# Side-chain swaps in a minibinder for HapK

The starting design is a helical minibinder of 90 residues that rests its first and third helices against the REDY-like protein HapK from Pseudomonadota. All structures here are predictions, and every effect on binding is computed from them rather than measured.

Target sequence: MRIIVLLNLKPGKDEADYLKWAKETDLPTVNSLASVKNFQILKAISLLGNDGQPPYQYIEILDIANMPLFTEETRTNVMTKVAAEFNEWATPTFIITEDLSDAS

Starting binder: SNLDILKIAAFLALFQIFFAFKEGDKAAAEEIMRGLKEQLKSRGTAEEIKEIKEYLQEAMKNLEEAFGEDISEMRKFVEKGMDEAIEAVQ

In silico complex, binder last:
Amino acid sequence: MRIIVLLNLKPGKDEADYLKWAKETDLPTVNSLASVKNFQILKAISLLGNDGQPPYQYIEILDIANMPLFTEETRTNVMTKVAAEFNEWATPTFIITEDLSDAS
Amino acid sequence: SNLDILKIAAFLALFQIFFAFKEGDKAAAEEIMRGLKEQLKSRGTAEEIKEIKEYLQEAMKNLEEAFGEDISEMRKFVEKGMDEAIEAVQ
């Protein structure tokens, strides 16, 4: 299962400080979970063929291999701390997706 | 599974409620809980919502430990919302 996260930093949050936290804490912690196949954070650079602003600053792709295990790993002390820190940085929108290109 | 999806939705809503309480934004907390309750009522059974309530109780315990904050008011708010969702589907 892939969960897509769309986010903007909260007002007053420093981008360099967020990126440091994301690279040193969020990325390695979430990628260390046994239930997670891959976790990526993408910075929105620009719109393709348009000089307007992207609607979100960052996009996360969370690829979960084992949903029951993921629900157990997320309620641990480590993950509740990381999730709380994330919600302190940003106002996220979480989108549950189905992969239409996969036959299974 | 439906239960796993609802657990994750509830977990994510919990953190949004937590920061709404920290900011004193009771209206935001109520709107988040309303959305969660509608999702639970439309997609969950009473037994599933009870299991999600227990899941959230443990998550709140861990959240309280991580930040060293008294979340008694938030806990009562969340538990009341979950109980309302359980009652609505019985």

Along binder helix 1, I8 meets target F70 and T71, L12 meets target F94, and F11, F15 and F19 follow the target surface from T74 to E88. On binder helix 3, Y55 and N62 form hydrogen bonds to the target backbone. Each mutant is compared with the parent sequence, meaning the best design up to that point.

## Y55T+A59R

What follows from Y55T+A59R in helix 3? The mutant comes out far behind in the prediction and is dropped. Binder Y55 had hydrogen-bonded to target T74 and the T71 backbone, while A59 only grazed target T80. The mutant cannot be placed reliably, so its contacts are unknown. Losing the tyrosine, crowding in an arginine, or both could be responsible.

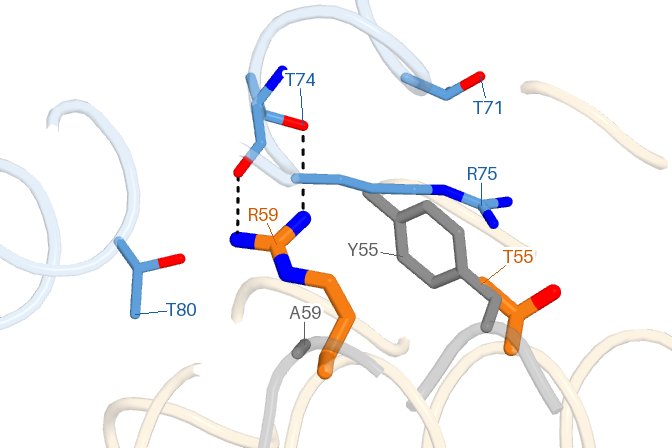
Y55T+A59R is shown near target T71, T74, R75 and T80, with old side chains gray, new ones orange and target residues blue. In every panel, a dashed line is a polar contact in that particular model; some don't hold up in repeat predictions, and the text doesn't count them.

## D4W+A59S

How does D4W+A59S fare? Predicted affinity is about the same, so the parent sequence stays. Binder W4 keeps the aspartate's contacts with target M67 and P68 and trades T71 for M1, while binder S59 just brushes target R75. Position 4 seems to have room for a large ring without needing one.

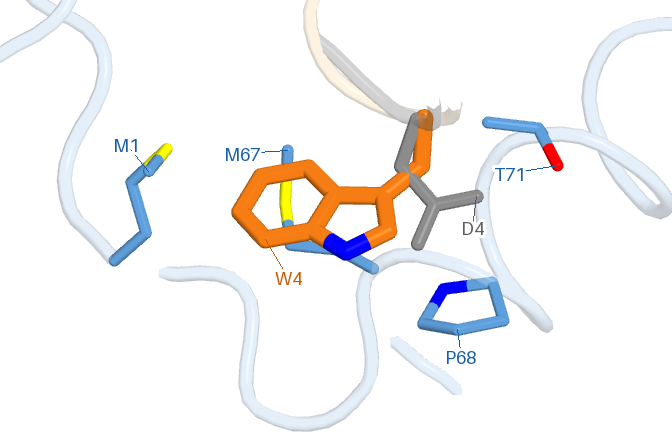
D4W is shown with target M1, M67, P68 and T71.

## K7H+I8N

What does K7H+I8N do in helix 1? It is expected to reduce affinity and is not kept. Both original residues lay against target T71, with I8 also reaching target F70, and the mutant has no dependable placement. A polar amide may suit that aromatic neighbor poorly, though the histidine could also contribute.

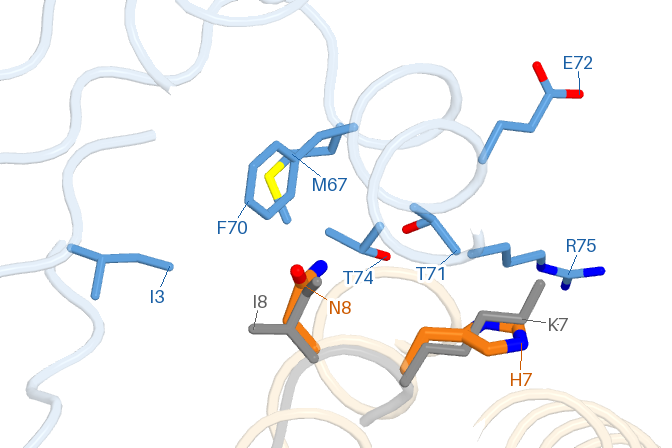
K7H+I8N appears among target residues including F70 and T71.

## F15M+F19Q

What happens when F15M+F19Q replaces two aromatic rings? The calculation strongly favors this mutant, which becomes the parent sequence. Binder M15 retains target T80, A83 and A84 but leaves N87, and binder Q19 keeps target E88 while giving up A84 and N87.

Elsewhere, binder F18, A59 and L63 gain contacts with target A84, R75 and T80, respectively, while binder N62 and A66 lose target T80 and K81. Flexible side chains may let both helices settle better, but neither swap can be credited alone.

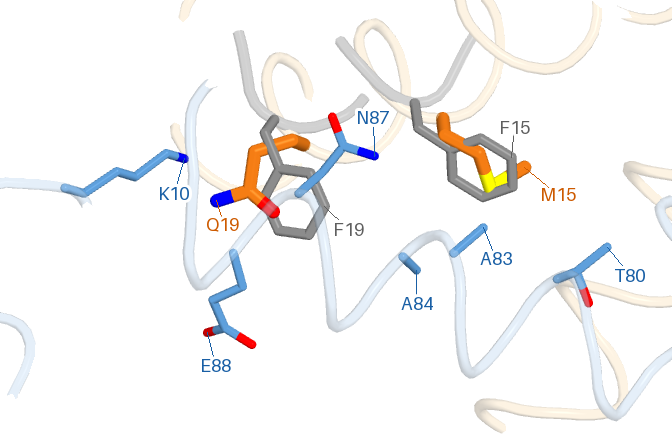
F15M+F19Q is shown with target K10, T80, A83, A84, N87 and E88.

## L12V

How does shortening a hydrophobic side chain with L12V turn out? The predicted effect is positive, and the swap is carried forward. Leucine and valine both reach from helix 1 to target F94, so the contacts do not explain the gain. Valine may simply fit the ring more comfortably.

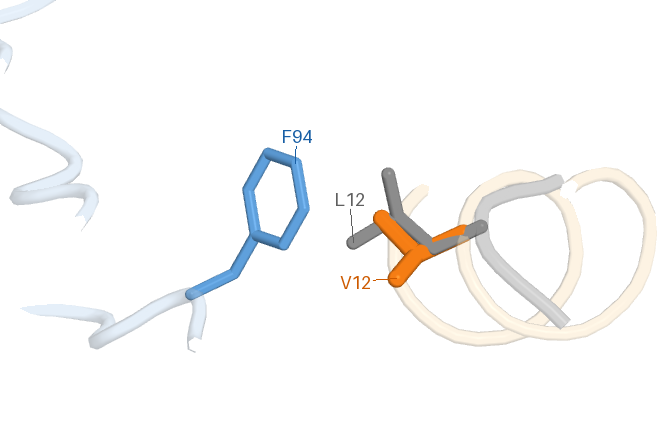
L12V is shown beside target F94.

## F11V

What about F11V, one position earlier? This mutant is less likely to bind, by the model, so F11 stays. The ring spanned target T74, T80 and A83, whereas valine only skims T74. It is probably too short to cover this surface.

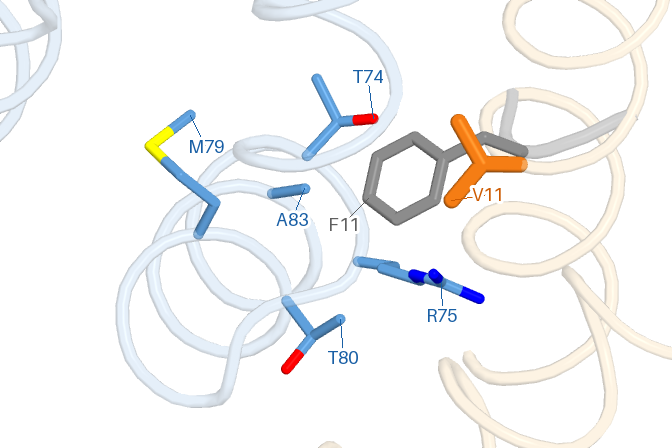
F11V is shown facing target T74, T80 and A83.

## N62S+M82L

Does N62S+M82L shift the prediction? It makes little difference and is not adopted. Binder S62 preserves asparagine's hydrogen bond to the target R75 backbone and adds one to target N77, while binder E58 gains a salt bridge to target R75. Serine appears to be an adequate substitute. Binder position 82, in helix 4, makes no lasting contact with either side chain.

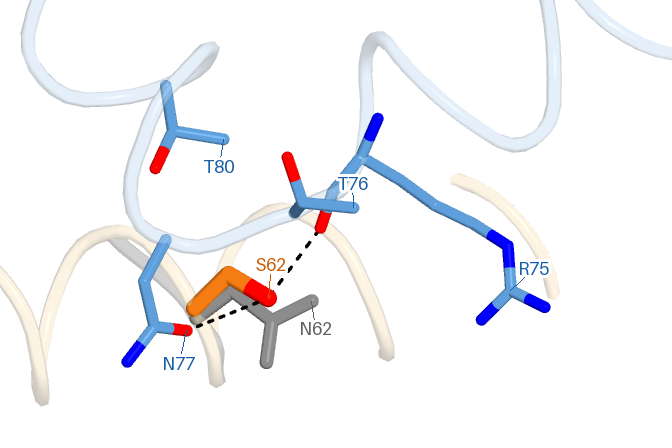
N62S is shown with target R75, T76, N77 and T80.

## D4E+N62Y

Where does D4E+N62Y land? It comes out behind in the prediction and is set aside. Binder E4 touches the same residues as D4. Binder Y62 lies along target R75, T76, N77 and T80 but lacks the hydrogen bond to the backbone, and binder E65 loses its bond to target N77. Those polar losses may outweigh the added packing, although the swaps are not separated.

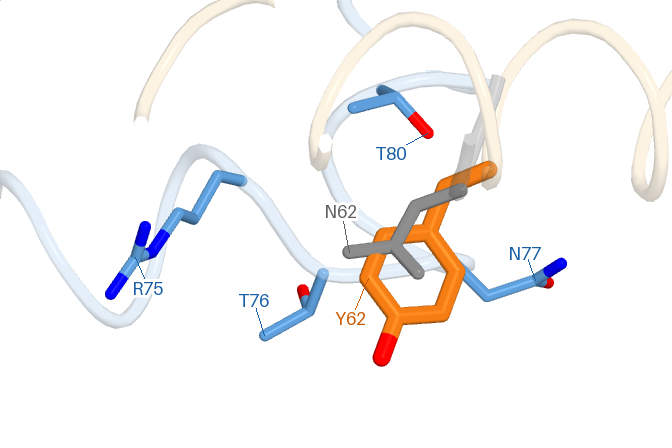
N62Y appears beside target R75, T76, N77 and T80.

## Q16S+E23D

What comes of trimming two polar residues in helix 1 with Q16S+E23D? The calculation shows no real preference, and the parent sequence stands. Binder Q16 only grazed target N87 and P92, and serine still grazes N87. Binder D23 loses the salt bridge to target K10, which suggests that this pairing contributes little here.

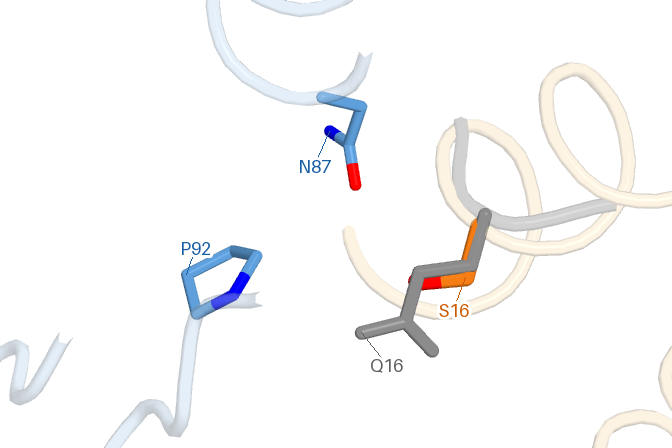
Q16S is shown near target N87 and P92.

## Q19E+F67M

How is Q19E+F67M judged? It is expected to enhance affinity, and both swaps join the parent sequence. Binder E19 keeps glutamine's contacts with target N87 and E88 and adds a salt bridge to target K10. That attraction may outweigh repulsion from the nearby E88. Binder M67 meets target K81 and A84 just as phenylalanine did, but its flexibility could also help.

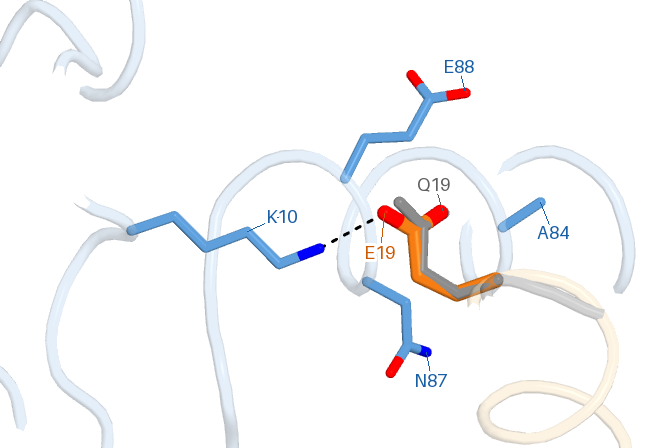
Q19E is shown with target K10, A84, N87 and E88.

## F11L+E58W

What is the effect of F11L+E58W? The prediction is roughly level, so neither swap is kept. Binder L11 holds target T74 but loses T80 and A83, and binder W58 leans on target R75 as glutamate did. Given the valine result, reaching T74 may be what matters at position 11, unless the tryptophan is masking a loss.

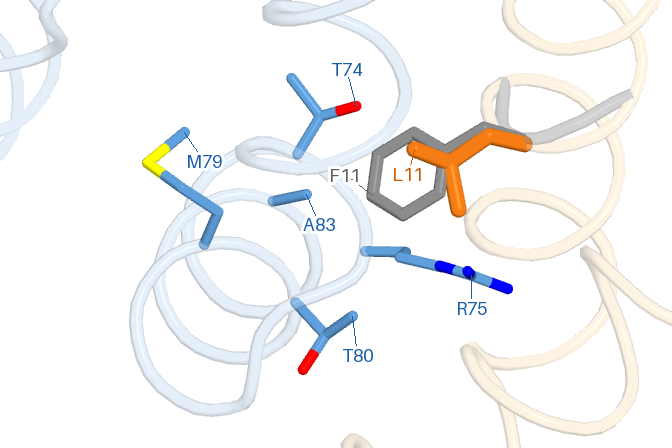
F11L is shown facing target T74, T80 and A83.

## G35K+N62S

How does G35K+N62S compare? Modelled affinity hardly moves, leaving the parent sequence in place. Binder position 35, in helix 2, has no stable target partner before or after. Binder S62 again bonds to target N77 and the R75 backbone, and the salt bridge from binder E58 to target R75 reappears, with no evident net benefit.

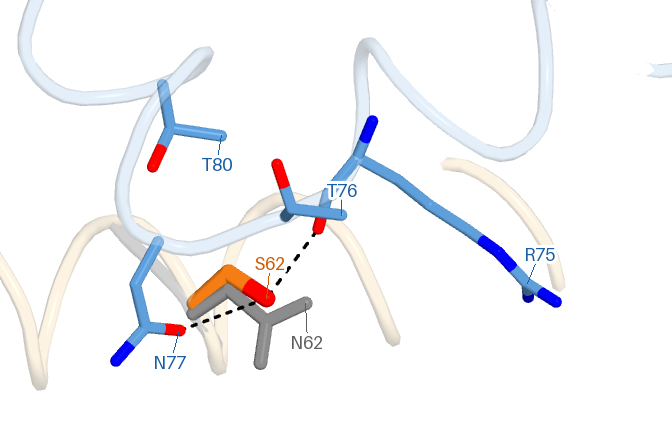
N62S appears with target R75, T76, N77 and T80.

## M15T+A66G

What does the calculation make of M15T+A66G? It disfavors the pair, which is discarded. Binder T15 keeps target A83 and hydrogen-bonds to N87, but gives up methionine's contacts with T80 and A84. In helix 3, binder A66 had rested on target N77, which glycine only brushes. Lost packing is a plausible cause, as is glycine's tendency to loosen a helix.

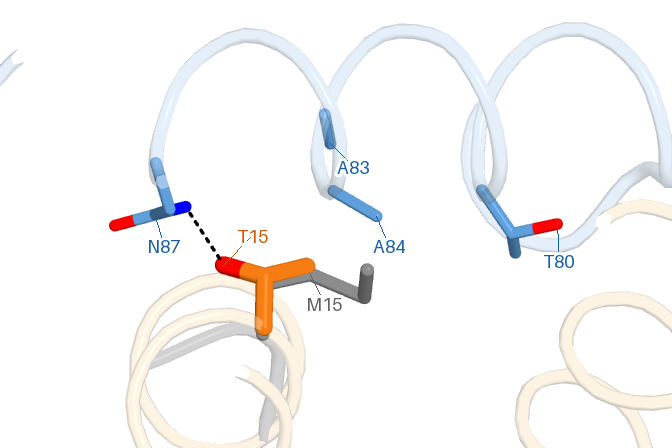
M15T is shown with target T80, A83, A84 and N87.

## K22E

What follows the charge reversal K22E in helix 1? The predicted effect is about neutral, and K22 remains. Lysine formed a salt bridge with target E88, whereas glutamate finds no regular partner. The bridge seems dispensable, perhaps because water competes well for these charges.

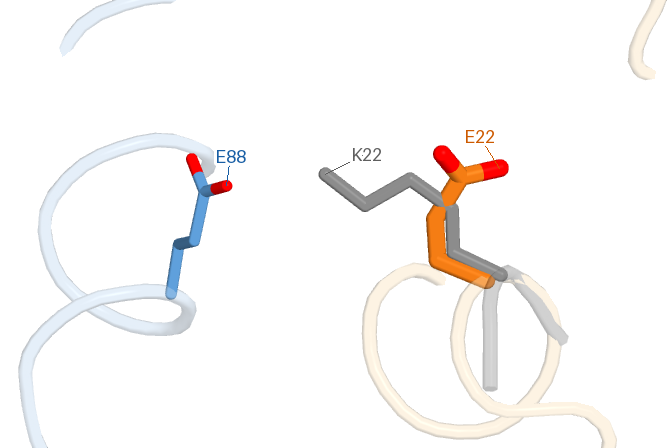
K22E is shown near target E88.

## Q16F+L63Q

How does Q16F+L63Q perform? By the model, it is far less likely to bind, and it is rejected. Binder position 16 goes from glancing contact to resting on target P92 and F94. Binder Q63 stays against target T80, as leucine did, and adds a backbone hydrogen bond.

Meanwhile, binder M15 and F18 both lose target A84, and M15 picks up target N87 and F94. The new ring may displace helix 1, or glutamine may unsettle a hydrophobic position in helix 3.

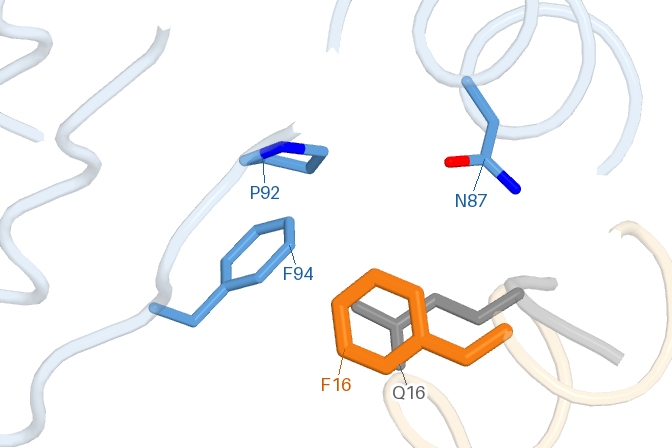
Q16F is shown with target N87, P92 and F94.

## E65S+M67I

Does E65S+M67I in helix 3 alter the outlook? It finishes about even in the prediction and is not carried forward. Binder S65 maintains glutamate's hydrogen bond to target N77, while binder I67 loses methionine's contacts with target K81 and A84. Those contacts appear to be optional in this setting.

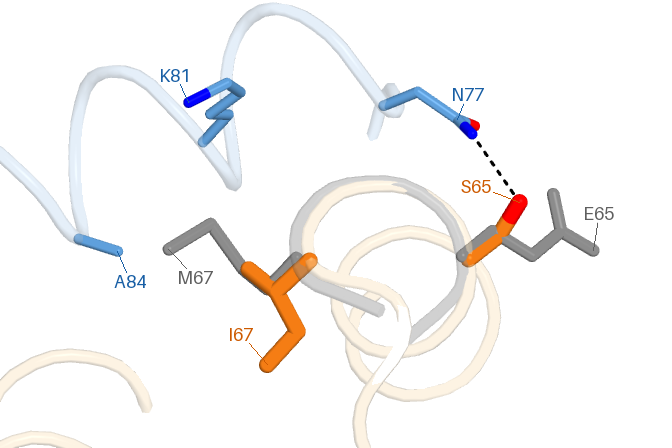
E65S+M67I is shown with target N77, K81 and A84.

## M15T+N62G

What results from M15T+N62G? The predicted effect is negative, so the parent sequence is retained. Binder T15 again exchanges target T80 and A84 for a hydrogen bond to N87. Binder G62 makes a backbone hydrogen bond with target T80 but loses asparagine's hold on R75, T76 and N77. Both T15 mutants fall behind, yet each also puts glycine in a helix, so the cause remains uncertain.

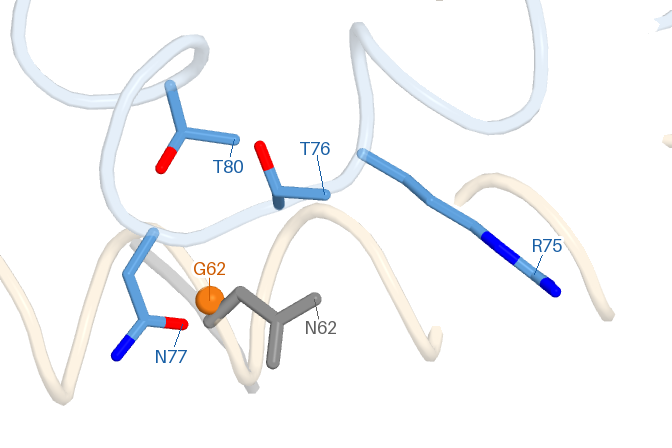
N62G is shown beside target R75, T76, N77 and T80.

## Q16S+N62Q

How does Q16S+N62Q turn out? Expected affinity is essentially unchanged, and the parent sequence stays. Binder S16 again only skims target N87. Binder Q62 hydrogen-bonds to the target backbone at N77 instead of R75, while binder E65 loses its bond to N77. The longer amide seems to find a comparable arrangement.

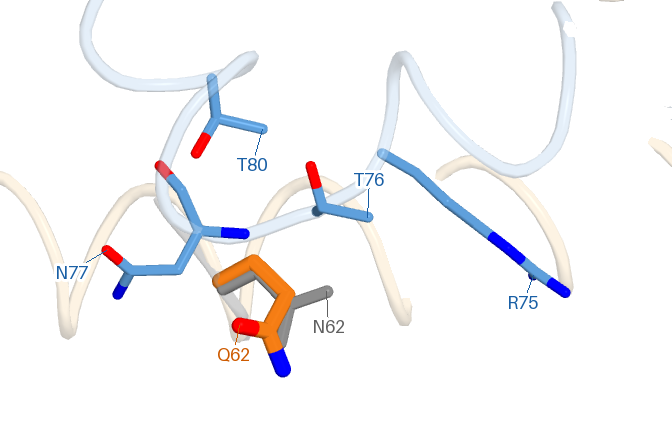
N62Q is shown with target R75, T76, N77 and T80.

## L12V+F15M+F19E+F67M

The best design overall carries these four swaps and comes out far ahead of the start in the prediction.

Final binder: SNLDILKIAAFVALMQIFEAFKEGDKAAAEEIMRGLKEQLKSRGTAEEIKEIKEYLQEAMKNLEEAMGEDISEMRKFVEKGMDEAIEAVQ

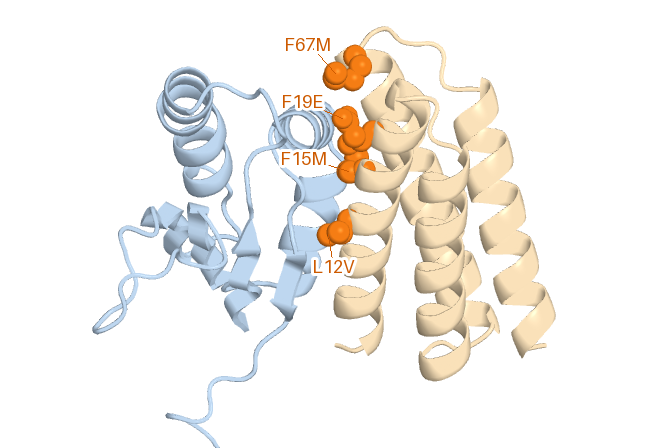
The final complex shows the target in pale blue and the binder in pale orange, with side chains that differ from the start as orange spheres.

## What HapK wants from a binder

In binder helix 1, the predictions favor a hydrophobic face with well-matched side-chain sizes: I8 against target F70 and T71, a residue at 11 large enough to reach target T74, compact V12 against target F94, and flexible M15 across target T80, A83 and A84. Further along, they favor designs with a polar residue at binder position 19, the best having glutamate near target K10.

In binder helix 3, they favor keeping Y55 bonded to target T71 and T74, L63 against target T80, and asparagine, serine or glutamine at 62 to bond with the target backbone. The salt bridges from binder K22 and E23 each appear optional.

The calculation disfavors valine at binder position 11. From paired swaps, and so with less certainty, it also argues against asparagine at 8, threonine at 15 or 55, arginine at 59, tyrosine at 62, glycine at 62 or 66, and phenylalanine at 16 combined with glutamine at 63.